# Substitutions in a nanobody modelled against a Bradyrhizobium amidase

The target is N-acetylmuramoyl-L-alanine amidase from an unclassified Bradyrhizobium.

Target sequence: MLDVGHTPEQPGATSARGVPEFEFNLKLARRVSLELARSGYLVSVLVVHGIGQEQLLNRVAQAKRYSPTLFISIHHDSVQPLFIHEWSFAGRANHYSDEFSGFSIFLSELTPKFAESLAAAQILADELIRQGLRPSLHHAMKIPGEGRKLIDRQRGIYLNDRLAVLKEAFYPALLLEAGVIVNRADEINLQTETMQAQIAQAITQTVSRRFCGTNGSKAPPGLLDGHDSERK

Starting nanobody, numbered sequentially along the chain: QVQLVQSGGGLVQAGGSLRLSCAASVRISSINFLGWYRQAPGKQRELVADIFGPSNTNYADSGKGRFTISRDNAKNTVYLQMNRLKPEDTAVYYCHAFLVLGIATHAWGQGTQVTVSS

This is the structural model for those sequences.
Amino acid sequence: MLDVGHTPEQPGATSARGVPEFEFNLKLARRVSLELARSGYLVSVLVVHGIGQEQLLNRVAQAKRYSPTLFISIHHDSVQPLFIHEWSFAGRANHYSDEFSGFSIFLSELTPKFAESLAAAQILADELIRQGLRPSLHHAMKIPGEGRKLIDRQRGIYLNDRLAVLKEAFYPALLLEAGVIVNRADEINLQTETMQAQIAQAITQTVSRRFCGTNGSKAPPGLLDGHDSERK
Amino acid sequence: QVQLVQSGGGLVQAGGSLRLSCAASVRISSINFLGWYRQAPGKQRELVADIFGPSNTNYADSGKGRFTISRDNAKNTVYLQMNRLKPEDTAVYYCHAFLVLGIATHAWGQGTQVTVSS
């Protein structure tokens, strides 16, 4: 299952050019789901509406009912206010930070599926790096709002046990921050077909290596798990 | 669910033009992505062009400057105008939609053959 982070009504961070995070998450989820389907995997793309805690509870409830073999929440990253600068774009004051770029992966230790989630996250990070992406380490900084436990520095893998979509999962689950949309260069690259294809290939290879690495499971219940007839 | 019905295509000489049409069973103004993909024999299905929201267009390099994607909300139809066609453009062309109806879903047209002869 691919989870499109945030909602249309509460769209997350705002990019350097004023684009809402939800738009980046939706665009990437579309591209990843096409790649997975092209490779023969069944994929469900979750989009939730609403605001606040109610949308989060609804998201968790839908993911639990679906019971995927792998859950990936797709997000795009920002930075703390300390690093934010103002600039003018298209005649408006917007906010940016060029100091940090790259991906981050979050896990929870509170799930019974932590070991499988970590294995998937390590493969995903290796595949992203092979595609030319780099991890961001800014979430490990000892400042207000950061200080996440970095459990794999070379891969940019963190713990965050406050993420309900991860800690409440009965299935392997990770959250991908695909890049830093307040970074003016990252924002442009993250909107390209090339970058989206690179991330989609990395996710697809992660699914493939999990199932092929188990020696001969060619028709996995996989990331696409559920019913072939549930696409409507 | 969303049905996409394609029309147009066929045989054309190199340097010629075709317009592909795709009619949707739902209002295309509510669809997040509308686009065209193509698949040549023995190749993978590839993006040709898409529209995100009302007017955000994107083109693959293979058709950039020759192909134009457009939409007509009143006719509930998306178009691909293909100019200066080359033999390399020979493929089955598929209309594509990506929309949110609770779970986000992909819908595909039936495909239409485009053949460009020299």
């Amino acid at each position: 299952m691919l989870d499109v982070g945030h909602t249309p009504e509460q769209p997350g961070a705002t990019s350097a050019r004023g684009v809402p995070e939800f738009e980046f998450n939706l665009k990437l989820a579309r591209r990843v789901s096409l790649e997975l389907a092209r490779s023969g995997y069944l994929v469900s793309v979750l989009v939730v509406h609403g605001i606040g805690q109610e949308q989060l509870l609804n998201r968790v409830a839908q993911a639990k009912r679906y019971s995927p073999t792998l859950f990936i929440s797709i997000h795009h990253d920002s930075v703390q206010p300390l690093f934010i600068h103002e600039w003018s774009f298209a005649g408006r004051a917007n906010h940016y930070s060029d100091e940090f770029s790259g991906f981050s992966i979050f896990l929870s230790e509170l799930t019974p599926k932590f070991a499988e989630s970590l294995a998937a996250a390590q493969i995903l990070a290796d595949e992203l790096i092979r595609q030319g992406l780099r991890p961001s380490l800014h979430h490990a900084m000892k400042i207000p709002g950061e200080g996440r436990k970095l459990i794999d520095r070379q891969r940019g893998i963190y713990l965050n046990d406050r993420l309900a979509v991860l800690k409440e999962a009965f299935y392997p689950a990770l959250l991908l921050e695909a890049g830093v949309i307040v970074n003016r260069a990252d924002e442009i690259n993250l909107q390209t077909e090339t970058m989206q294809a690179q991330i989609a290939q990395a996710i697809t290879q992660t699914v493939s290596r999990r199932f092929c690495g188990t020696n001969g499971s060619k028709a996995p219940p996989g990331l696409l798990d559920g019913h072939d007839s549930e696409r409507k | 669910q969303v049905q996409l019905v394609q029309s147009g295509g066929g045989l054309v000489q190199a340097g010629g033009s075709l317009r592909l049409s795709c009619a949707a069973s739902v209002r295309i103004s509510s669809i997040n992505f509308l686009g065209w993909y193509r698949q040549a024999p023995g190749k993978q299905r590839e993006l040709v062009a898409d529209i995100f929201g009302p007017s955000n267009t994107n083109y693959a390099d293979s058709g950039k400057g020759r192909f134009t994607i457009s939409r007509d909300n009143a006719k509930n139809t998306v178009y691909l105008q293909m100019n200066r066609l080359k033999p390399e453009d020979t493929a089955v062309y598929y209309c594509h939609a990506f929309l949110v109806l609770g779970i986000a879903t992909h819908a595909w047209g039936q495909g239409t053959q485009v053949t460009v002869s020299s």

All structures and binding changes described here come from computational prediction, not measurement.

## F33V+F98L+I103L

In the starting binder, F33 in CDR1 rests against target K27 and R30. In CDR3, F98 meets target L26 and R30, and I103 meets target V45 and L46. Given F33V+F98L+I103L, predicted binding drops sharply.

The candidate has no reliable placement on the target. Replacing two aromatic rings with smaller side chains may leave the target's L26–R30 helical surface poorly covered, although the three effects cannot be separated. The starting design remains the current lead.

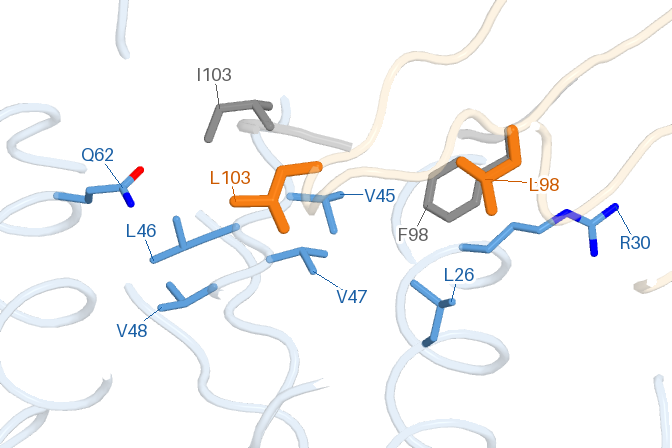
F98L and I103L overlaid on the starting pose near target L26, R30, V45 and L46, with old side chains gray, new ones orange and target residues blue. Throughout, dashed lines are the polar contacts of just the one model drawn; the description keeps to bonds found in a majority of the models.

## N56R+I103L

Binder N56 in CDR2 only grazes target K27, while I103 lies on the target strand at V45 and L46. Evaluated with N56R+I103L, the binder is predicted to bind more strongly than the current lead.

R56 lies against target E23 and forms a salt bridge with it, and L103 contacts target L46 and Y66. Elsewhere, binder F33 gains target L26 and binder H96 gains target R30, while binder F52 loses target K27. A long, positive side chain reaching a carboxylate is a plausible source of the gain, but the repacked leucine may also contribute. Both substitutions are carried forward.

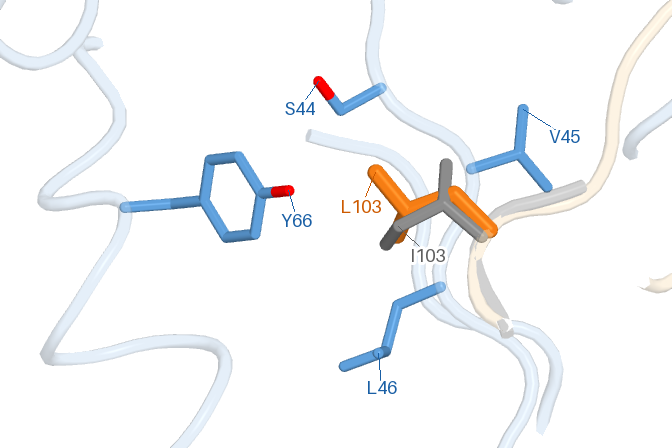
I103L beside target S44, V45, L46 and Y66.

## F98S+G102K

In CDR3, F98 now touches target L26, R30 and V45, and G102 brushes target V47. Carrying F98S+G102K, the binder is expected to bind far worse than the current lead.

No dependable complex emerges. Serine is probably too small and polar to replace a ring spanning the target's helix and strand; the lysine's effect is unresolved.

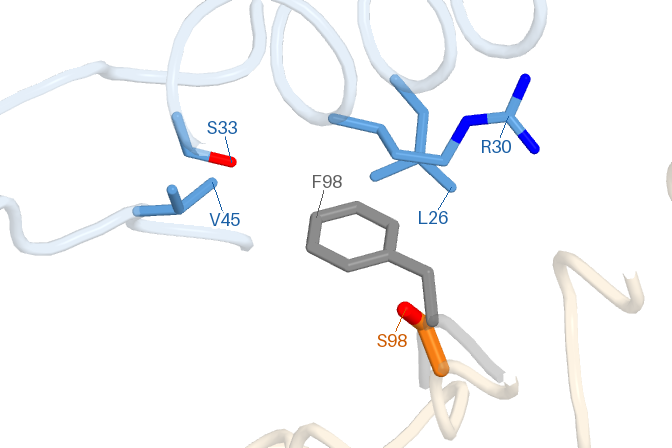
F98S overlaid on the current lead's pose, with target L26, R30, S33 and V45.

## F33Y+N58S+F98S

Binder F33 covers target L26, K27 and R30, and F98 covers target L26, R30 and V45. N58 in CDR2 has no steady partner. For the F33Y+N58S+F98S candidate, modelled binding is much weaker.

Again the binding geometry is uncertain. F98S is shared with the preceding candidate and is the natural suspect, so little can be concluded about the other two substitutions.

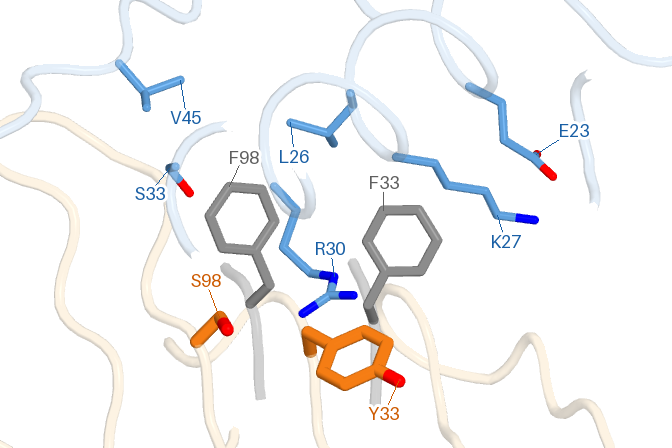
F98S and F33Y among target E23, L26, K27, R30 and V45.

## F52P+A104P

F52 in CDR2 leans on target E23. A104 in CDR3 sits against target V45, and their backbones share a hydrogen bond. With F52P+A104P, computed binding falls steeply.

The binder cannot be positioned with confidence. Proline lacks an amide hydrogen and restricts the backbone, so it could disrupt the pairing with target V45, distort CDR2, or both.

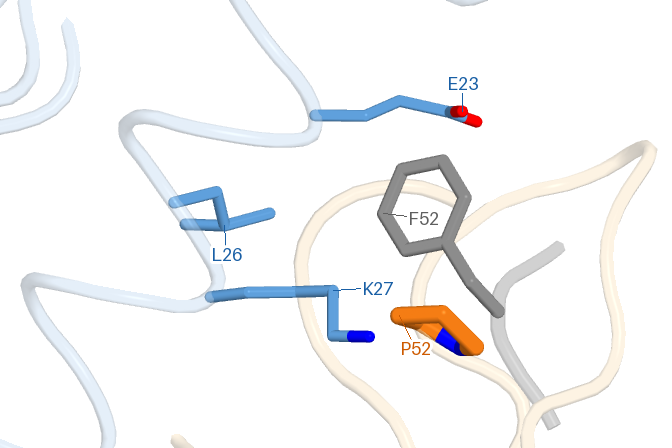
F52P near target E23, L26 and K27.

## F98H+L103I

This candidate alters binder F98, which contacts target L26, R30 and V45, and reverts L103, which contacts target L46 and Y66. On evaluation, F98H+L103I is predicted to bind far more weakly than the current lead.

There is no trustworthy pose to inspect. Since the starting design accommodates I103, histidine is the likelier cause: its smaller, more polar ring may suit the target's leucine and valine poorly.

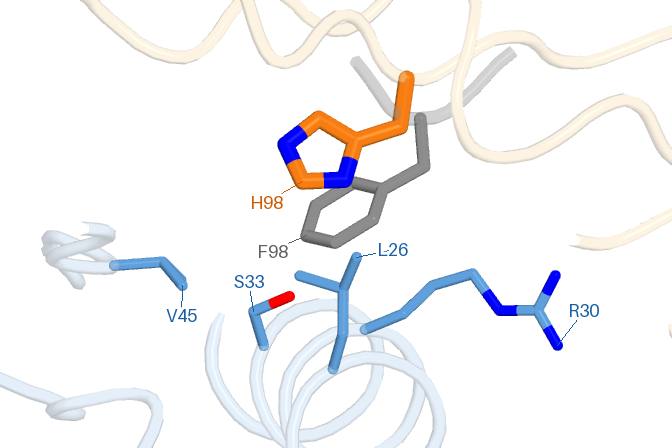
F98H overlaid on the current lead's pose, beside target L26, R30, S33 and V45.

## F52M+V100T+A104L

Binder F52 touches target E23, V100 in CDR3 touches target V47, and A104 pairs with target V45. Carrying F52M+V100T+A104L, the binder is modelled as binding worse than the current lead.

M52 retains the E23 contact, and L104 keeps the backbone bond while also reaching target V47. T100, however, has no steady contact; binder F98 also loses target L26, and binder H96 loses target R30. Exchanging a valine methyl for a hydroxyl may weaken the nonpolar packing, though either accompanying substitution could share responsibility.

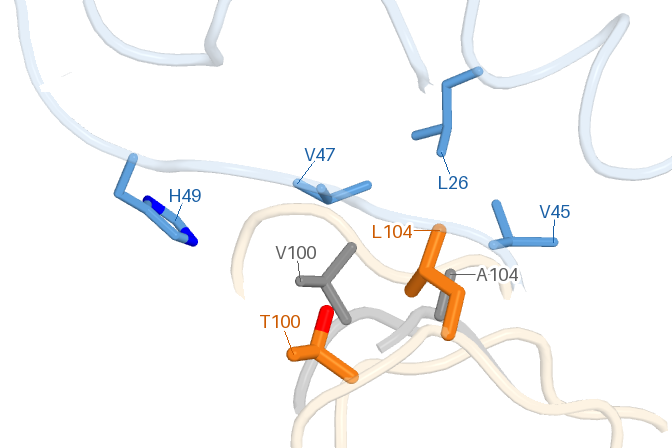
A104L and V100T with target L26, V45, V47 and H49.

## L99I+L101R+G102Q

Within CDR3, L99 and L101 make no consistent target contact, and G102 only skims target V47. For the L99I+L101R+G102Q candidate, predicted binding is better.

Q102 forms a main-chain hydrogen bond with target V47 and both contacts and hydrogen-bonds to target Q62. Binder V100 gains target L26, whereas R101 scarcely reaches target V47 and I99 remains unengaged. The contacts point to glutamine, whose amide offers polar interactions unavailable to glycine, but its contribution is not isolated. All three substitutions enter the current lead.

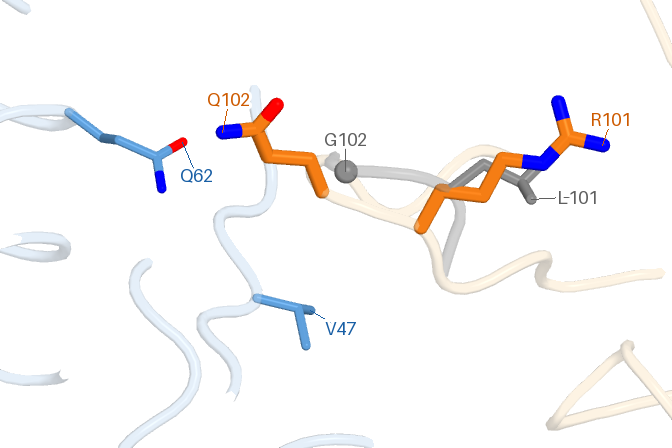
G102Q and L101R beside target V47 and Q62.

## H106M

H106 in CDR3 lies against target R30 and L34 and hydrogen-bonds to target S33. Given H106M, predicted binding drops markedly.

M106 touches target S33 and L34 but makes neither the hydrogen bond nor the R30 contact. Binder H96 also loses target R30 and binder Q102 loses target Q62, although binder F52 gains target L26. A flexible thioether seems a poor replacement for a compact polar ring on this helix.

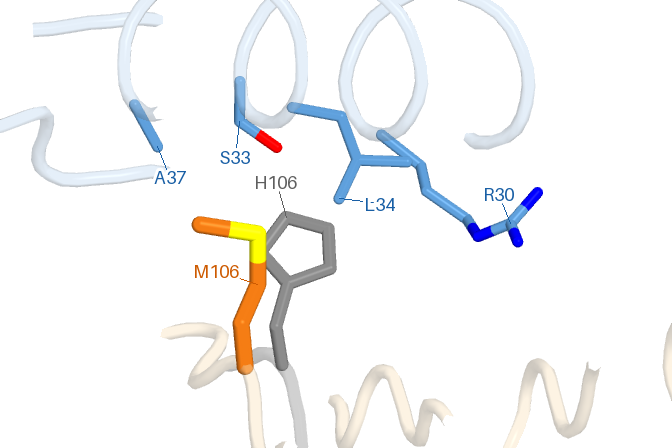
H106M against target R30, S33, L34 and A37.

## N58D

Binder N58 in CDR2 has no persistent target contact. Evaluated with N58D, the binder is expected to bind about as strongly as the current lead.

D58 likewise finds no steady partner, which probably explains why the added charge matters little. Binder H96 loses target R30 without evident cost. The substitution is not retained.

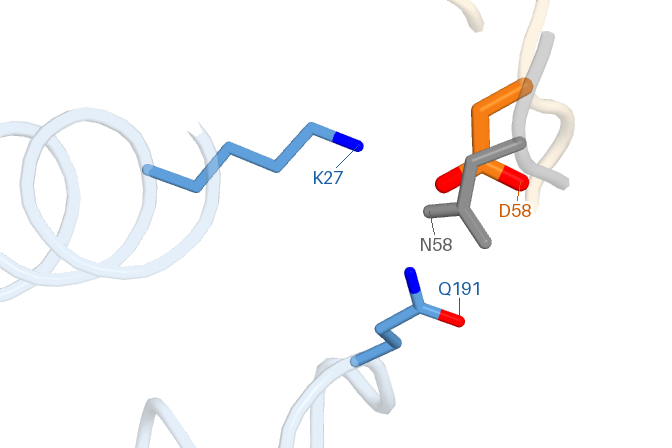
N58D with target K27 and Q191.

## F52L+F98Y

Binder F52 rests on target E23, and F98 on target L26 and R30. Carrying F52L+F98Y, the binder is predicted to bind much worse than the current lead.

No credible bound arrangement results. Tyrosine preserves the ring at position 98 but adds a hydroxyl that may lack room or a polar partner. Losing the ring at position 52 could also matter.

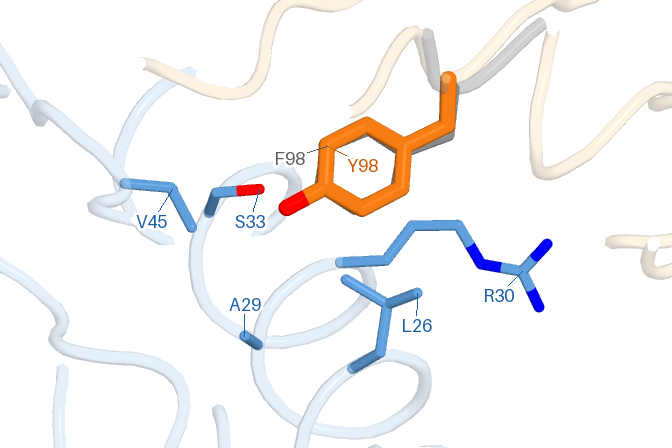
F98Y among target L26, A29, R30, S33 and V45.

## F33P

F33 in CDR1 lies across target L26, K27 and R30. For the F33P candidate, modelled binding is far better.

P33 touches the same residues, and the new contacts arise elsewhere. Binder D50 forms a salt bridge with target K27, binder F52 reaches target L26, and framework R45 makes a backbone hydrogen bond to target R38. The compact proline may let neighbouring residues settle closer, or hold CDR1 in a suitable conformation. The earlier valine and tyrosine cannot test these ideas, because both accompany a substitution of F98. F33P is carried forward.

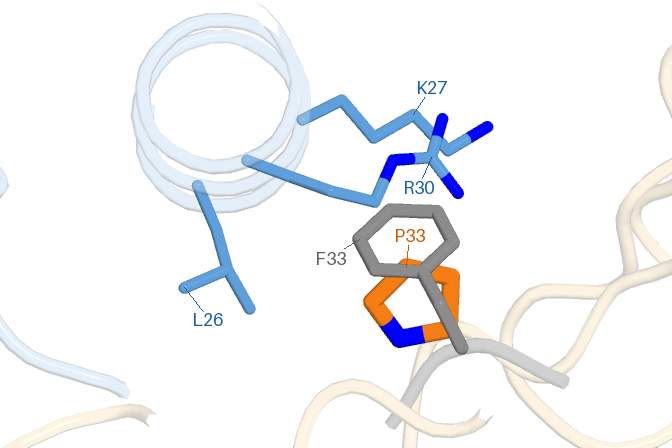
F33P against target L26, K27 and R30.

## V100Q+H106V

Binder V100 contacts target L26 and V47, while H106 engages target R30, S33 and L34. With V100Q+H106V, computed binding declines greatly.

The binder's placement becomes unreliable. Glutamine brings a polar amide to a nonpolar patch, and the valine side chain cannot hydrogen-bond to target S33, so either could be responsible.

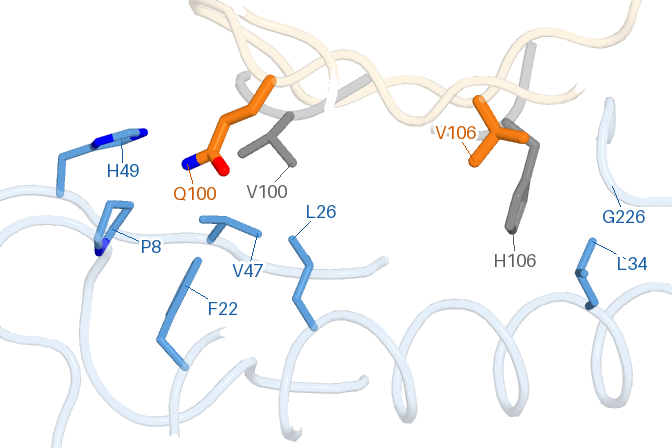
H106V and V100Q overlaid on the current lead's pose, near target F22, L26, L34 and V47.

## H106Y

Binder H106, which touches target R30 and L34 and bonds to target S33, is replaced with a larger ring. On evaluation, H106Y is predicted to bind far more weakly than the current lead.

Y106 keeps the S33 hydrogen bond and L34 contact and reaches target G226, but loses target R30. Binder F98 loses target A29, while framework Q44 gains a hydrogen bond to target R38. Bonding to S33 thus appears insufficient. Methionine and tyrosine both forfeit R30, suggesting that histidine's size and shape matter.

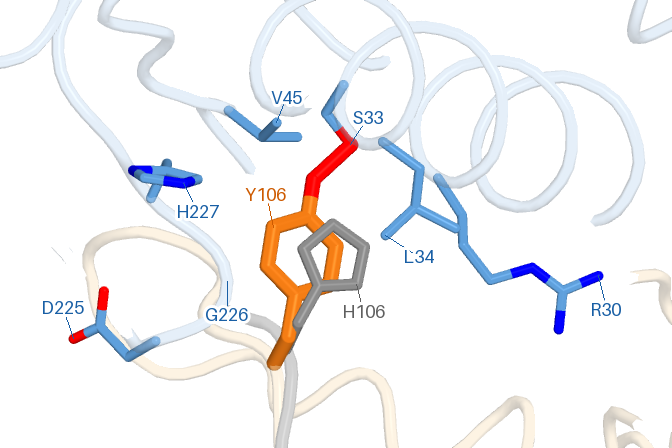
H106Y with target R30, S33, L34 and G226.

## F52Y+A104L

Binder F52 now spans target E23, L26 and K27, and A104 remains paired with target V45. Carrying F52Y+A104L, the binder is expected to bind far worse than the current lead.

Y52 loses target L26. L104 again keeps its backbone bond and adds target V47, but binder Q102 loses its backbone bond to that residue, and binder L103 leaves target Y66. At target R38, contacts from binder Q44 replace the bond from binder R45. Both candidates containing A104L fare worse, so its bulk may disturb CDR3, although neither tests it alone.

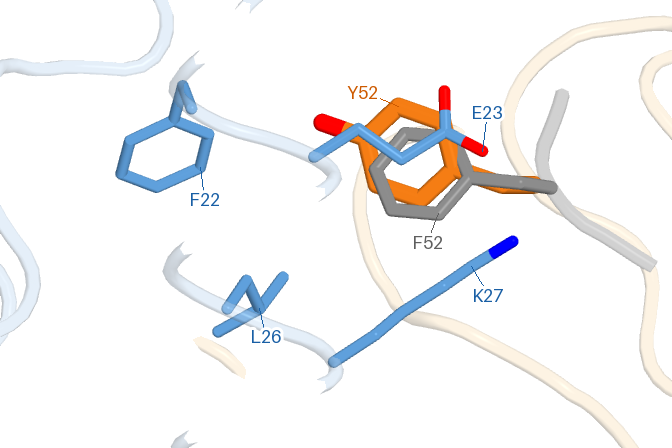
F52Y beside target F22, E23, L26 and K27.

## F98S

Binder F98 nestles among target L26, A29, R30 and V45. For the F98S candidate, predicted binding is much worse.

This substitution alone leaves the binder without a reliable pose, supporting the suspicion raised by the earlier combinations. The phenyl ring probably anchors CDR3 between the target's helix and strand, and it is retained.

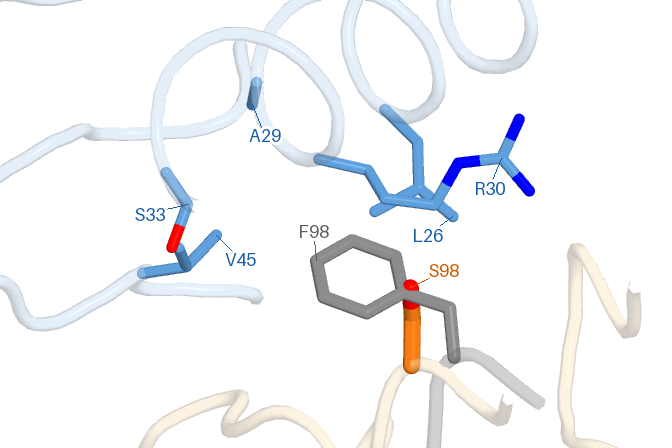
F98S among target L26, A29, R30, S33 and V45.

## The design with F33P+N56R+L99I+L101R+G102Q+I103L

The best design overall has a confidently modelled interface and is predicted to bind far better than the starting nanobody.

Final sequence: QVQLVQSGGGLVQAGGSLRLSCAASVRISSINPLGWYRQAPGKQRELVADIFGPSRTNYADSGKGRFTISRDNAKNTVYLQMNRLKPEDTAVYYCHAFIVRQLATHAWGQGTQVTVSS

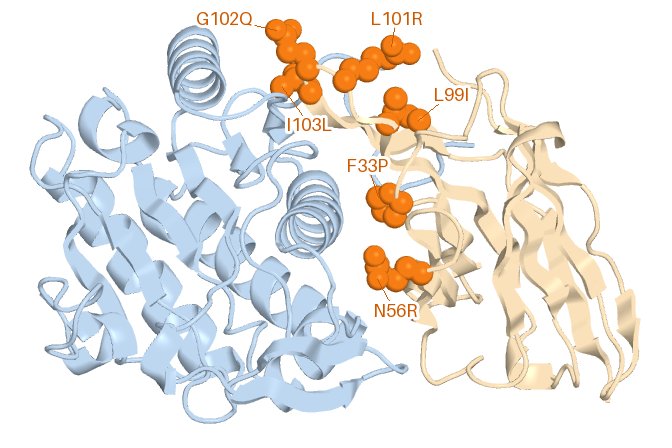
The whole final complex, with the target pale blue, the binder pale orange and side chains that differ from the start as orange spheres.

## What the target wants from a binder

Along the target helix from E23 to L34, the predictions favor closely fitting rings. Single substitutions give the clearest support for three binder residues: compact proline at 33, nonpolar phenylalanine at 98, and histidine at 106, which combines R30 packing with a hydrogen bond to S33. Complementary charges accompany them, with binder D50 pairing with target K27 and R30, and binder R56 with target E23. Binder F52 adds packing, and framework Y37 and W108, neither of them varied, cover target L34.

Along the target strand from V45 to V47, the favored design pairs backbones through binder Q102 and a small A104. It places aliphatic side chains at binder positions 100 and 103 and directs the Q102 amide toward target Q62. These preferences rest on combined substitutions and are less certain. Binder position 58 tolerates aspartate, although N58 hydrogen-bonds to the backbone of target Q191 in the final model.

The predictions argue most strongly against replacing binder F98 or H106. More tentatively, they disfavor replacing F52, polar side chains at 100, and proline or added bulk at 104.